The target is a PaaI family thioesterase: MALTDLLGIEVVSEGAERAEAAMPVTPDLHQPFGFLHGGATIALLETVASVGAGCRADFDRERPFGVDVHVRHRKSAQEGTLHAVAELDREEPSRAGGRKQFWNVVATDDAGDVVSEGVVVTKIVSLERLAEKERERAAARSEPA

The starting design is a 77-residue minibinder: SEEREEWERLFREFLGPDDELSATYSADGRESTVRISSEEEISPEQIFAYAAVAEMRALGASDEEILRFVRRLLAAS

A model of the two together, with the target as the first chain:
């Protein structure tokens, strides 16, 4: 069983300004006190934002990455399904020549109550820039300390 | 502790040499943050592992419990 099967995240809808995903709440995702790990919800929210970022990237020339997740936890979960939405708040140029996206994210339970909500920041970086940084890292690893 | 050094080592091997992933859980359990410094894609499961360990530490889990959790995740991958 691959690690990727543990979370069971299913993408429901993809869009450049809005994405949706779902994640079953299973005992494998429970923390020691029997509630869903907040970390699983974090992974779900980062994933749904990254799906949206992927819809904004031209994969021939660039790649999306997560940068930051900032989330408030409002309600515990033990079972059922979490439903996550990412909606684009804004996109800004970045100093590195790429661009950043700010996603409002919300996870809700089957009752429609908010479990967690916050902001995920993603960035899109050119393949040219990524190759340049890899050359810089390779050069640095070759130098004696 | 030996257990802490071991699960930190396993996490470091999980990432590329220049990648950083850190997670925090507020003491009251109401807020989480994750910071990602990577030029490679970080999987949802890697984010889960780091955020879950931060949560376990905030909840008072021992390093032995955390190591067991980390080994279970890595054995699944």
């Amino acid at each position: 069983m691959a690690l990727t099967d543990l979370l069971g995240i299913e993408v429901v809808s993809e869009g450049a300004e809005r994405a949706e995903a779902a994640m079953p709440v299973t005992p494998d995702l429970h923390q020691p006190f029997g509630f869903l790990h907040g970390g699983a919800t974090i992974a779900l929210l980062e994933t749904v934002a990254s799906v949206g970022a992927g819809c904004r990237a031209d994969f021939d020339r660039e790649r999306p990455f997560g940068v930051d997740v900032h989330v408030r936890h409002r309600k515990s979960a033990q079972e059922g399904t979490l439903h996550a939405v990412a909606e684009l708040d804004r996109e800004e140029p970045s100093r590195a020549g790429g661009r950043k996206q700010f996603w409002n994210v919300v996870a809700t339970d089957d009752a429609g109550d908010v479990v967690s909500e916050g902001v995920v920041v993603t960035k899109i970086v050119s393949l040219e820039r990524l190759a340049e940084k890899e050359r810089e890292r390779a050069a640095a690893r070759s130098e004696p300390a | 502790s030996e257990e802490r050094e071991e699960w930190e080592r396993l996490f470091r091997e999980f990432l590329g040499p220049d990648d950083e992933l850190s997670a925090t859980y507020s003491a009251d359990g109401r807020e989480s943050t994750v910071r990602i410094s990577s030029e490679e894609e970080i999987s949802p499961e890697q984010i889960f592992a780091y955020a879950a360990v931060a949560e376990m530490r905030a909840l008072g889990a021992s390093d032995e419990e955390i190591l067991r959790f980390v080994r279970r995740l890595l054995a699944a991958s």

The site combines an exposed strand edge, target residues F65 to H73, with a neighboring, largely helical surface that includes L3, L7 and the stretch from H37 to E46. The binder pairs its second strand with that edge and lays its second helix across the helical surface.

Every structure and binding effect described here is computed rather than measured. Each round makes one or more swaps in the parent, the best binder so far.

## Round 1: D19->V

Binder D19 lies in a loop and has no lasting contact with the target. Here D19->V is predicted to lower binding, so the parent stays. Valine finds no partner either, but the binder shifts, and its D18 loses salt bridges to target R137 and R141. The cost may be indirect, and new backbone bonds along the strand do not appear to offset it.

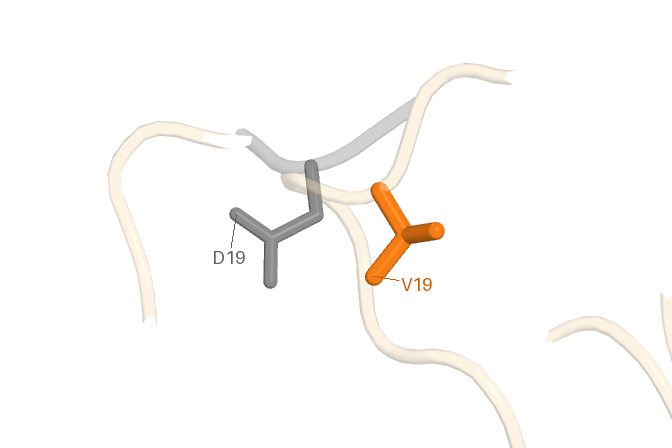
D19->V, with the old binder laid onto the new pose, the old side chain gray and the new one orange; target residues, blue in close-ups, are too distant to be drawn. Here and below, any dashes link polar atoms that lie close in one sampled model; the description keeps to bonds found in a majority of the models.

## Round 2: S32->T

Binder S32, in the second strand, rests against target I42 and H73, hydrogen-bonds to H73 and pairs with the backbone of V71. According to the prediction, S32->T makes the binder no better or worse at holding the target. Threonine keeps the hydroxyl and all these contacts, which probably explains the tie. The swap is not kept.

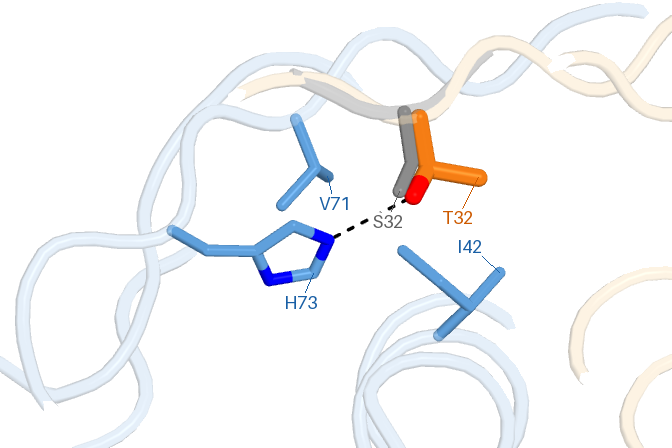
S32->T beside target I42, V71 and H73.

## Round 3: L21->I

Binder L21, in the first strand, does not steadily engage the target. In the L21->I variant, the modelled bond with the target is about as strong as in the parent, which stays. Isoleucine is equally uninvolved, and the small changes elsewhere seem to matter little.

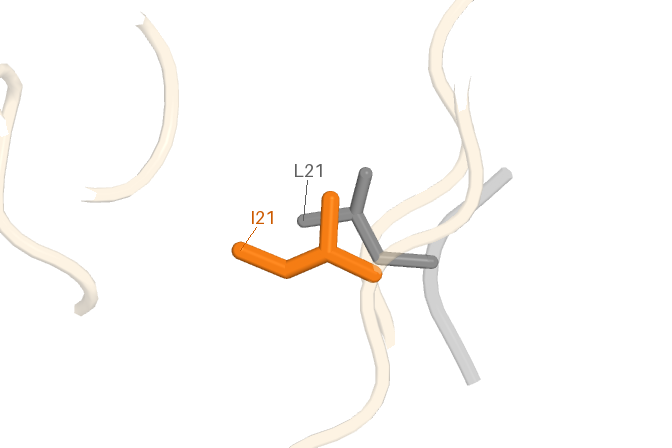
L21->I, with no target residue near enough to draw.

## Round 4: T33->D, E45->L, A52->S

Binder T33, in the second strand, grazes target V69 and H70. In the second helix, binder E45 lies against target L3, T4 and L7, and binder A52 against target H37. Here T33->D, E45->L and A52->S together raise predicted binding, and the variant becomes the parent.

The aspartate hydrogen-bonds to target H70 and forms a salt bridge with target R72. The leucine gives target L3 a nonpolar partner, while the serine adds hydrogen bonds to target H37 and the backbone of G39. The pose also shifts, pairing the backbones of binder S32 and target H73. Each swap is chemically plausible, but none can be credited alone.

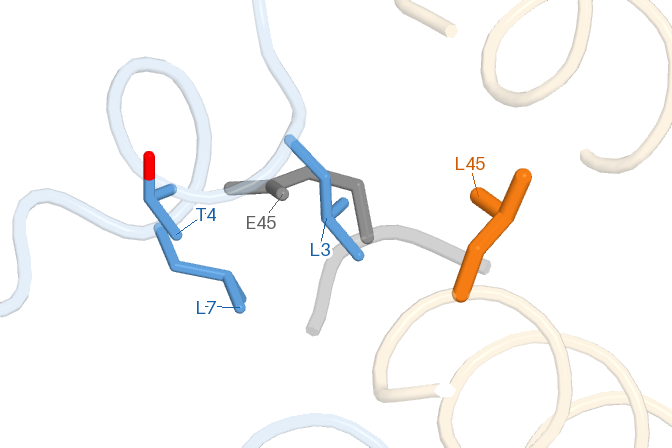
E45->L beside target L3, T4 and L7.

## Round 5: E31->D, D33->S, I47->A

Binder E31, in the loop before the second strand, forms salt bridges with target R72 and R74. Binder D33 engages target H70 and R72, and binder I47, in the second helix, covers target I42, A43 and E46. According to the prediction, E31->D, D33->S and I47->A make the binder far worse at holding the target, and they are dropped.

The shorter acid at 31 keeps its bridges, but serine loses the polar contacts at 33, and alanine hardly reaches the target. Binder S52 also loses its hydrogen bond to target H37. Poorer packing and polar pairing may both contribute.

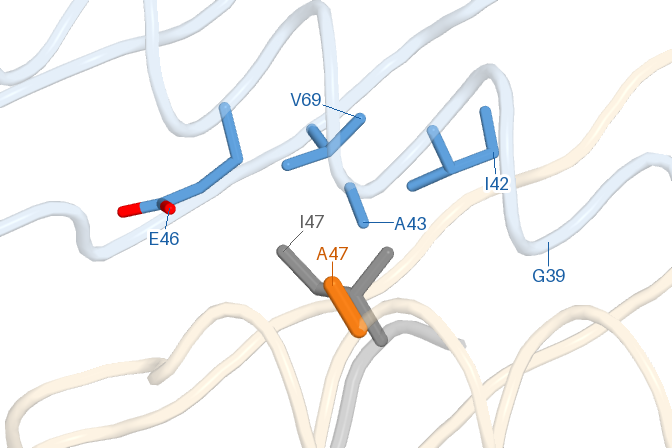
I47->A among target G39, I42, A43, E46 and V69.

## Round 6: S32->Q, L45->I, L59->K

Binder S32 pairs with the backbone of target H73, while L45 and L59 of the binder's second helix meet target L3 and F33 respectively. In the variant with S32->Q, L45->I and L59->K, the computed bond is much weaker than in the parent, which stays.

Glutamine and isoleucine keep their predecessors' contacts, but lysine leaves target F33 and the pose moves. A charged residue is probably a poor substitute for leucine against that ring, although the other swaps may share the blame.

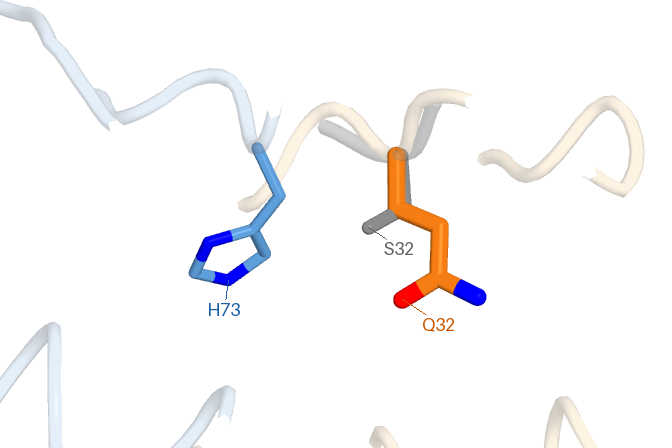
S32->Q next to target H73.

## Round 7: R30->H, E31->K, D33->R

Binder loop residue R30 brushes target H73, and the binder's acids E31 and D33 both pair with target R72. Here R30->H, E31->K and D33->R are predicted to lower binding sharply, and none is kept.

Histidine gains a backbone bond to target H73, and arginine retains a hydrogen bond to target H70. The acids' salt bridges vanish, however, and lysine puts a positive charge near target R72. Reversing charge beside a basic patch is the likely problem.

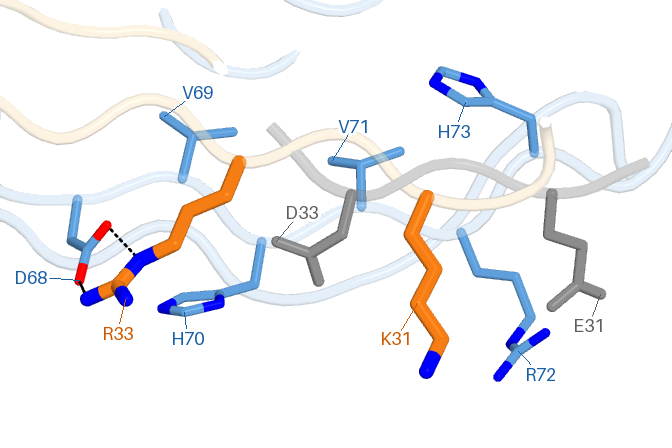
D33->R and E31->K along target D68 to H73, with the old binder laid onto the new pose.

## Round 8: R30->N, E31->W, R72->T

Binder R30 skims target H73, and binder E31 bridges to target R72 and R74. The binder's own R72, in its third helix, hydrogen-bonds to the backbone of target D28. According to the prediction, R30->N, E31->W and R72->T leave the binder much worse at holding the target. The parent stays.

Asparagine makes only glancing contact, tryptophan spreads over target R72 to R74 without pairing their charges, and threonine loses the bond to target D28. The added surface apparently cannot make up for the polar contacts removed.

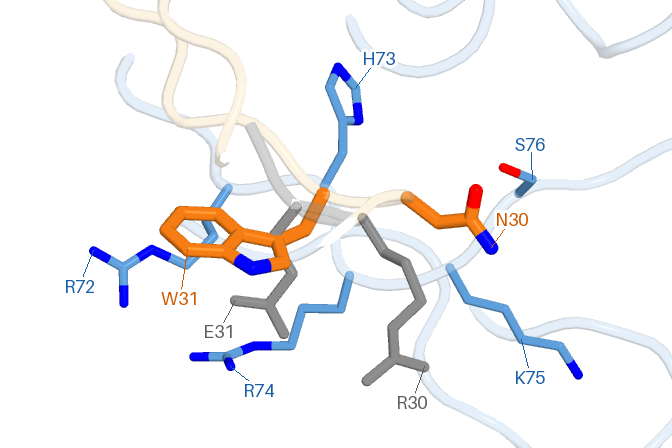
E31->W and R30->N beside target R72 to S76.

## Round 9: S32->Q

Binder S32 holds target H73 through its backbone. In the variant with S32->Q alone, the predicted bond is weaker than in the parent, and the swap is discarded.

Glutamine keeps the backbone bond and also leans on target H73, while binder I36 loses its packing against target V69. These contacts offer no clear explanation, though a long side chain may fit poorly here. The larger drop in round 6 suggests that its other swaps added a cost.

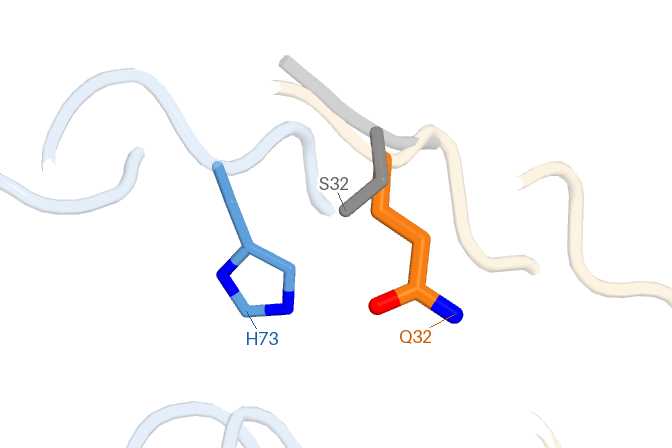
S32->Q with target H73.

## Round 10: I36->L

Binder I36, in the second strand, meets target V69 through both packing and a backbone hydrogen bond. Here I36->L keeps predicted binding about steady, and the parent is retained. Leucine preserves the backbone bond but not the packing, which suggests that this packing contributes little.

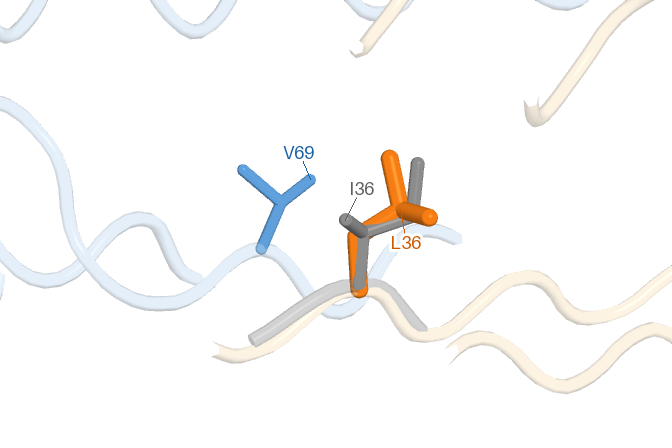
I36->L beside target V69.

## Round 11: I42->L

The binder's I42, in the loop before its second helix, pairs with the backbone of target G66 and rests on target V67. According to the prediction, I42->L makes the binder about equally good at holding the target, and it is not adopted.

Leucine reproduces both contacts. Elsewhere, binder E31 loses its salt bridges, which may be dispensable or offset by new contacts from binder D33 and E39.

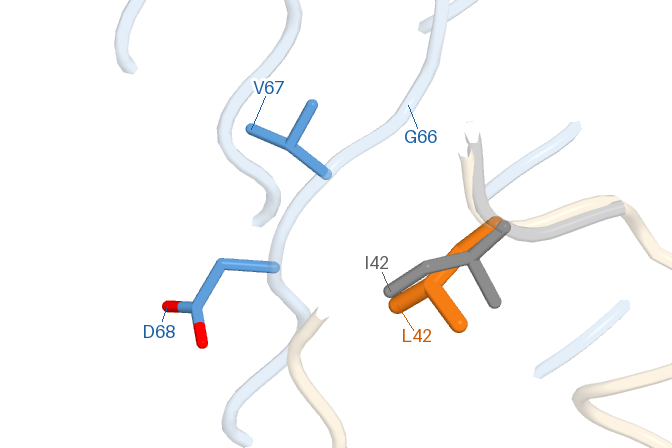
I42->L beside target G66, V67 and D68.

## Round 12: R30->K, A51->E, A76->G

Binder R30 lightly touches target H73, as binder A51, in the second helix, does target G39 and I42. Binder A76, in the third helix, sits against target L6. With R30->K, A51->E and A76->G, the modelled bond is far weaker than in the parent, which stays.

Lysine and glycine make backbone bonds to target H73 and M1 respectively, but the contact with target L6 goes. Glutamate presses on target G39 and I42, and the pose shifts. Crowding a charge into that nonpolar spot is a plausible cause, though it is not isolated.

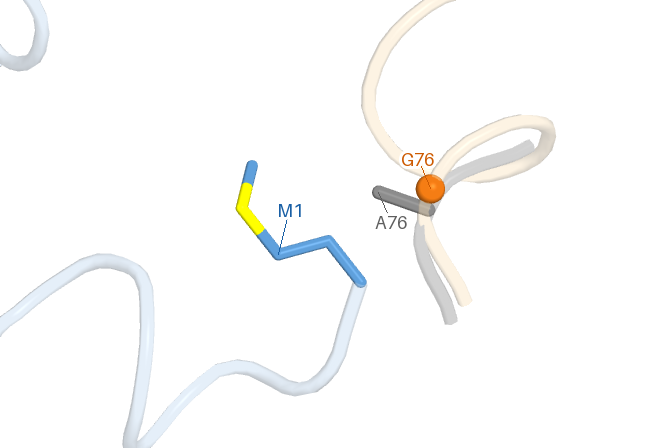
A76->G near target M1, with the old binder laid onto the new pose.

## Round 13: R35->A, E55->Q, E65->K

Binder R35, in the second strand, forms a salt bridge with target D68 and lies against H70. Binder E55, in the second helix, hydrogen-bonds to the backbone of target G38, and binder E65, in the third, touches target P32. Here R35->A, E55->Q and E65->K greatly lower computed binding and are dropped.

Glutamine keeps the hydrogen bond, but alanine cannot pair with target D68, and lysine leaves target P32. Binder D33 also loses its hydrogen bond to target H70. The weakened polar network along the strand may account for part of the fall.

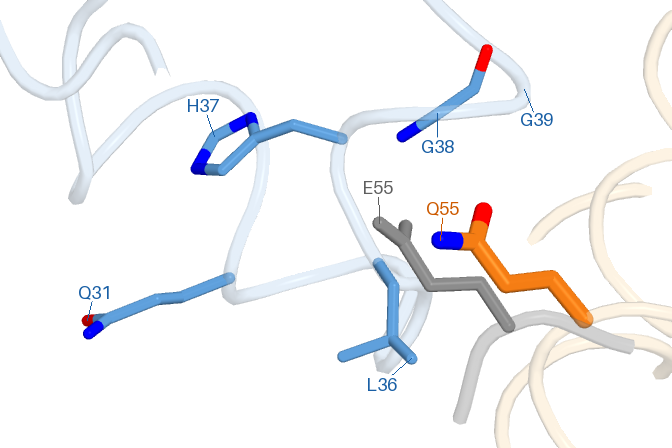
E55->Q among target Q31, L36, H37, G38 and G39.

## Round 14: I47->L, S52->N, L73->F

Binder I47 covers target I42, A43 and E46, and binder S52 hydrogen-bonds to target H37 and G39. Binder L73, in the third helix, just reaches target L6. According to the prediction, I47->L, S52->N and L73->F make the binder far worse at holding the target, so the parent stays.

Leucine trades target A43 for V69, and phenylalanine settles on target L6. Asparagine keeps the hydrogen bond to target G39 but loses the one to H37. The second helix may need a precise fit that even similar residues disturb.

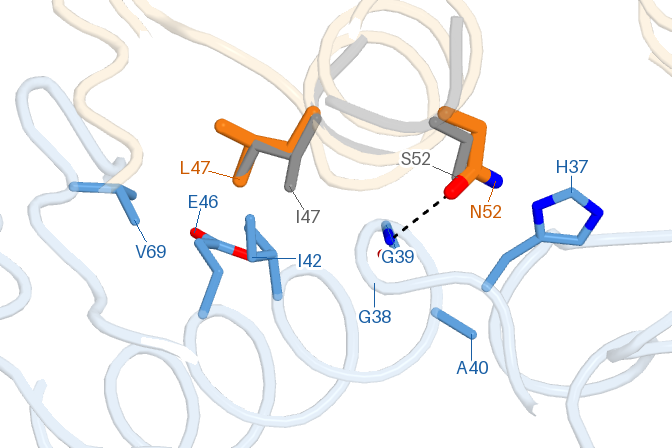
I47->L and S52->N facing target H37 to A40, I42, E46 and V69.

## Round 15: S32->A

Binder S32 contacts target H73 through its backbone alone. In the S32->A variant, the predicted bond with the target is stronger than in the parent, and this variant becomes the new parent.

Alanine keeps the backbone bond and nestles against target H73. Binder D33 gains packing on target R72, and the backbone of binder E39 bonds to target K123, while binder E31 gives up its salt bridges. Glutamine also touches H73 of the target in round 9, so that contact alone is no explanation. More likely, the position suits a compact side chain and has no need of a hydroxyl.

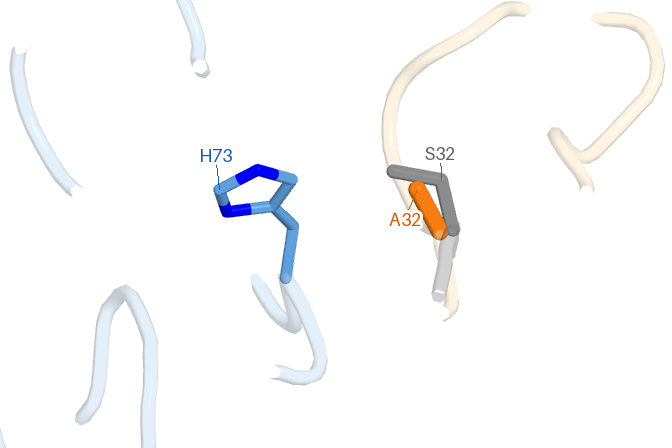
S32->A next to target H73.

## Round 16: E41->L, L59->Y, A61->E

Binder loop residue E41 lies against target F65, while binder L59 and the nearby loop residue A61 both touch target F33. Here E41->L, L59->Y and A61->E are predicted to lower binding steeply, and none is carried forward.

Leucine adds contact with target V125, tyrosine spans target Q31 to F33, and glutamate meets target P32 instead of F33. Binder I36, S37 and E39 lose contacts. Bulk and charge near target F33 may unsettle the wider interface, but the swaps cannot be separated.

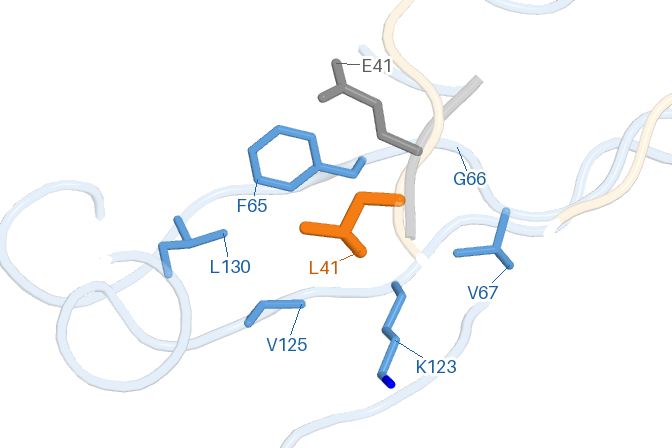
E41->L among target F65, G66, V67, K123, V125 and L130.

## Round 17: F69->Y

Binder F69, in the third helix, rests against target H37. According to the prediction, F69->Y makes the binder much worse at holding the target, and the parent stays.

Tyrosine makes no lasting contact, and binder S52 loses its hydrogen bond to target H37. The added hydroxyl probably does not fit, disturbing the residues gathered around that histidine.

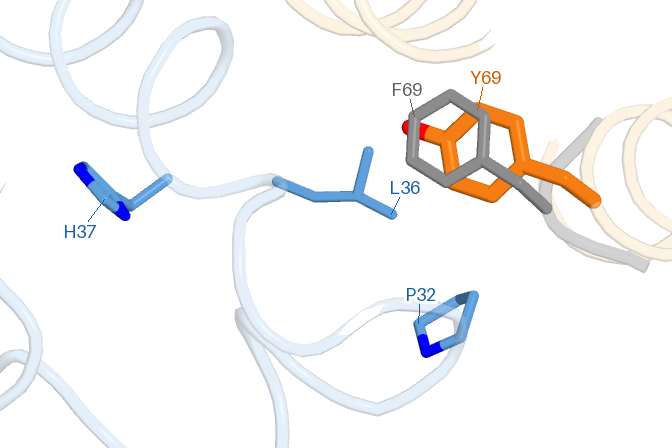
F69->Y near target P32, L36 and H37.

## The resulting design

The best design overall is the variant from round 15: SEEREEWERLFREFLGPDDELSATYSADGREADVRISSEEEISPLQIFAYASVAEMRALGASDEEILRFVRRLLAAS

It carries S32->A, T33->D, E45->L and A52->S. Its interface is modelled with confidence, and it is predicted to bind far better than the starting design.

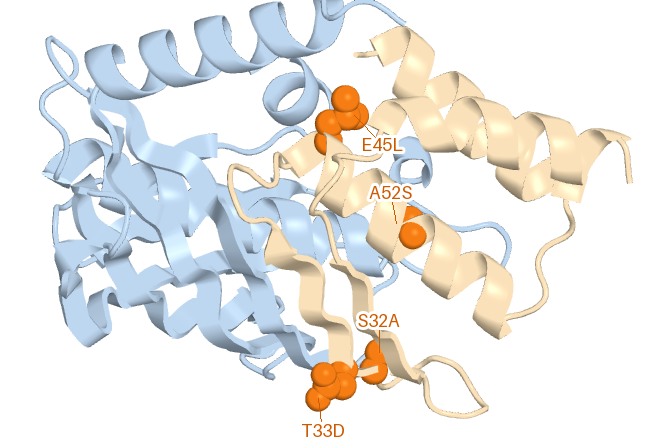
The whole final complex, with the target pale blue, the binder pale orange and the side chains that differ from the start as orange spheres.

## What the target wants

The predictions favor a binder whose second strand pairs with the target's strand edge, through the backbones of binder positions 32, 34, 36 and 38. They favor a small residue at 32, with alanine the best tried, an acid at 33 facing target H70 and R72, and arginine at 35 opposite target D68. Isoleucine and leucine serve about equally at binder positions 36 and 42.

On the helical surface, the favored design sets nonpolar binder L45, I47 and F48 against the patch around target L3, L7, I42 and A43, and binder L59 and A61 against target F33. Small, polar S52 and aromatic F69 of the binder meet target H37, while binder E55 hydrogen-bonds to the backbone of target G38.

The clearest things to avoid are tyrosine at binder position 69 and glutamine at 32, each predicted to weaken binding on its own. With less certainty, because they come in combined swaps, the predictions also disfavor positive charge at binder positions 31 and 33, loss of the arginine at 35, a trimmed side chain at 47, a larger one at 52, and charged residues at 51, 59 or 61.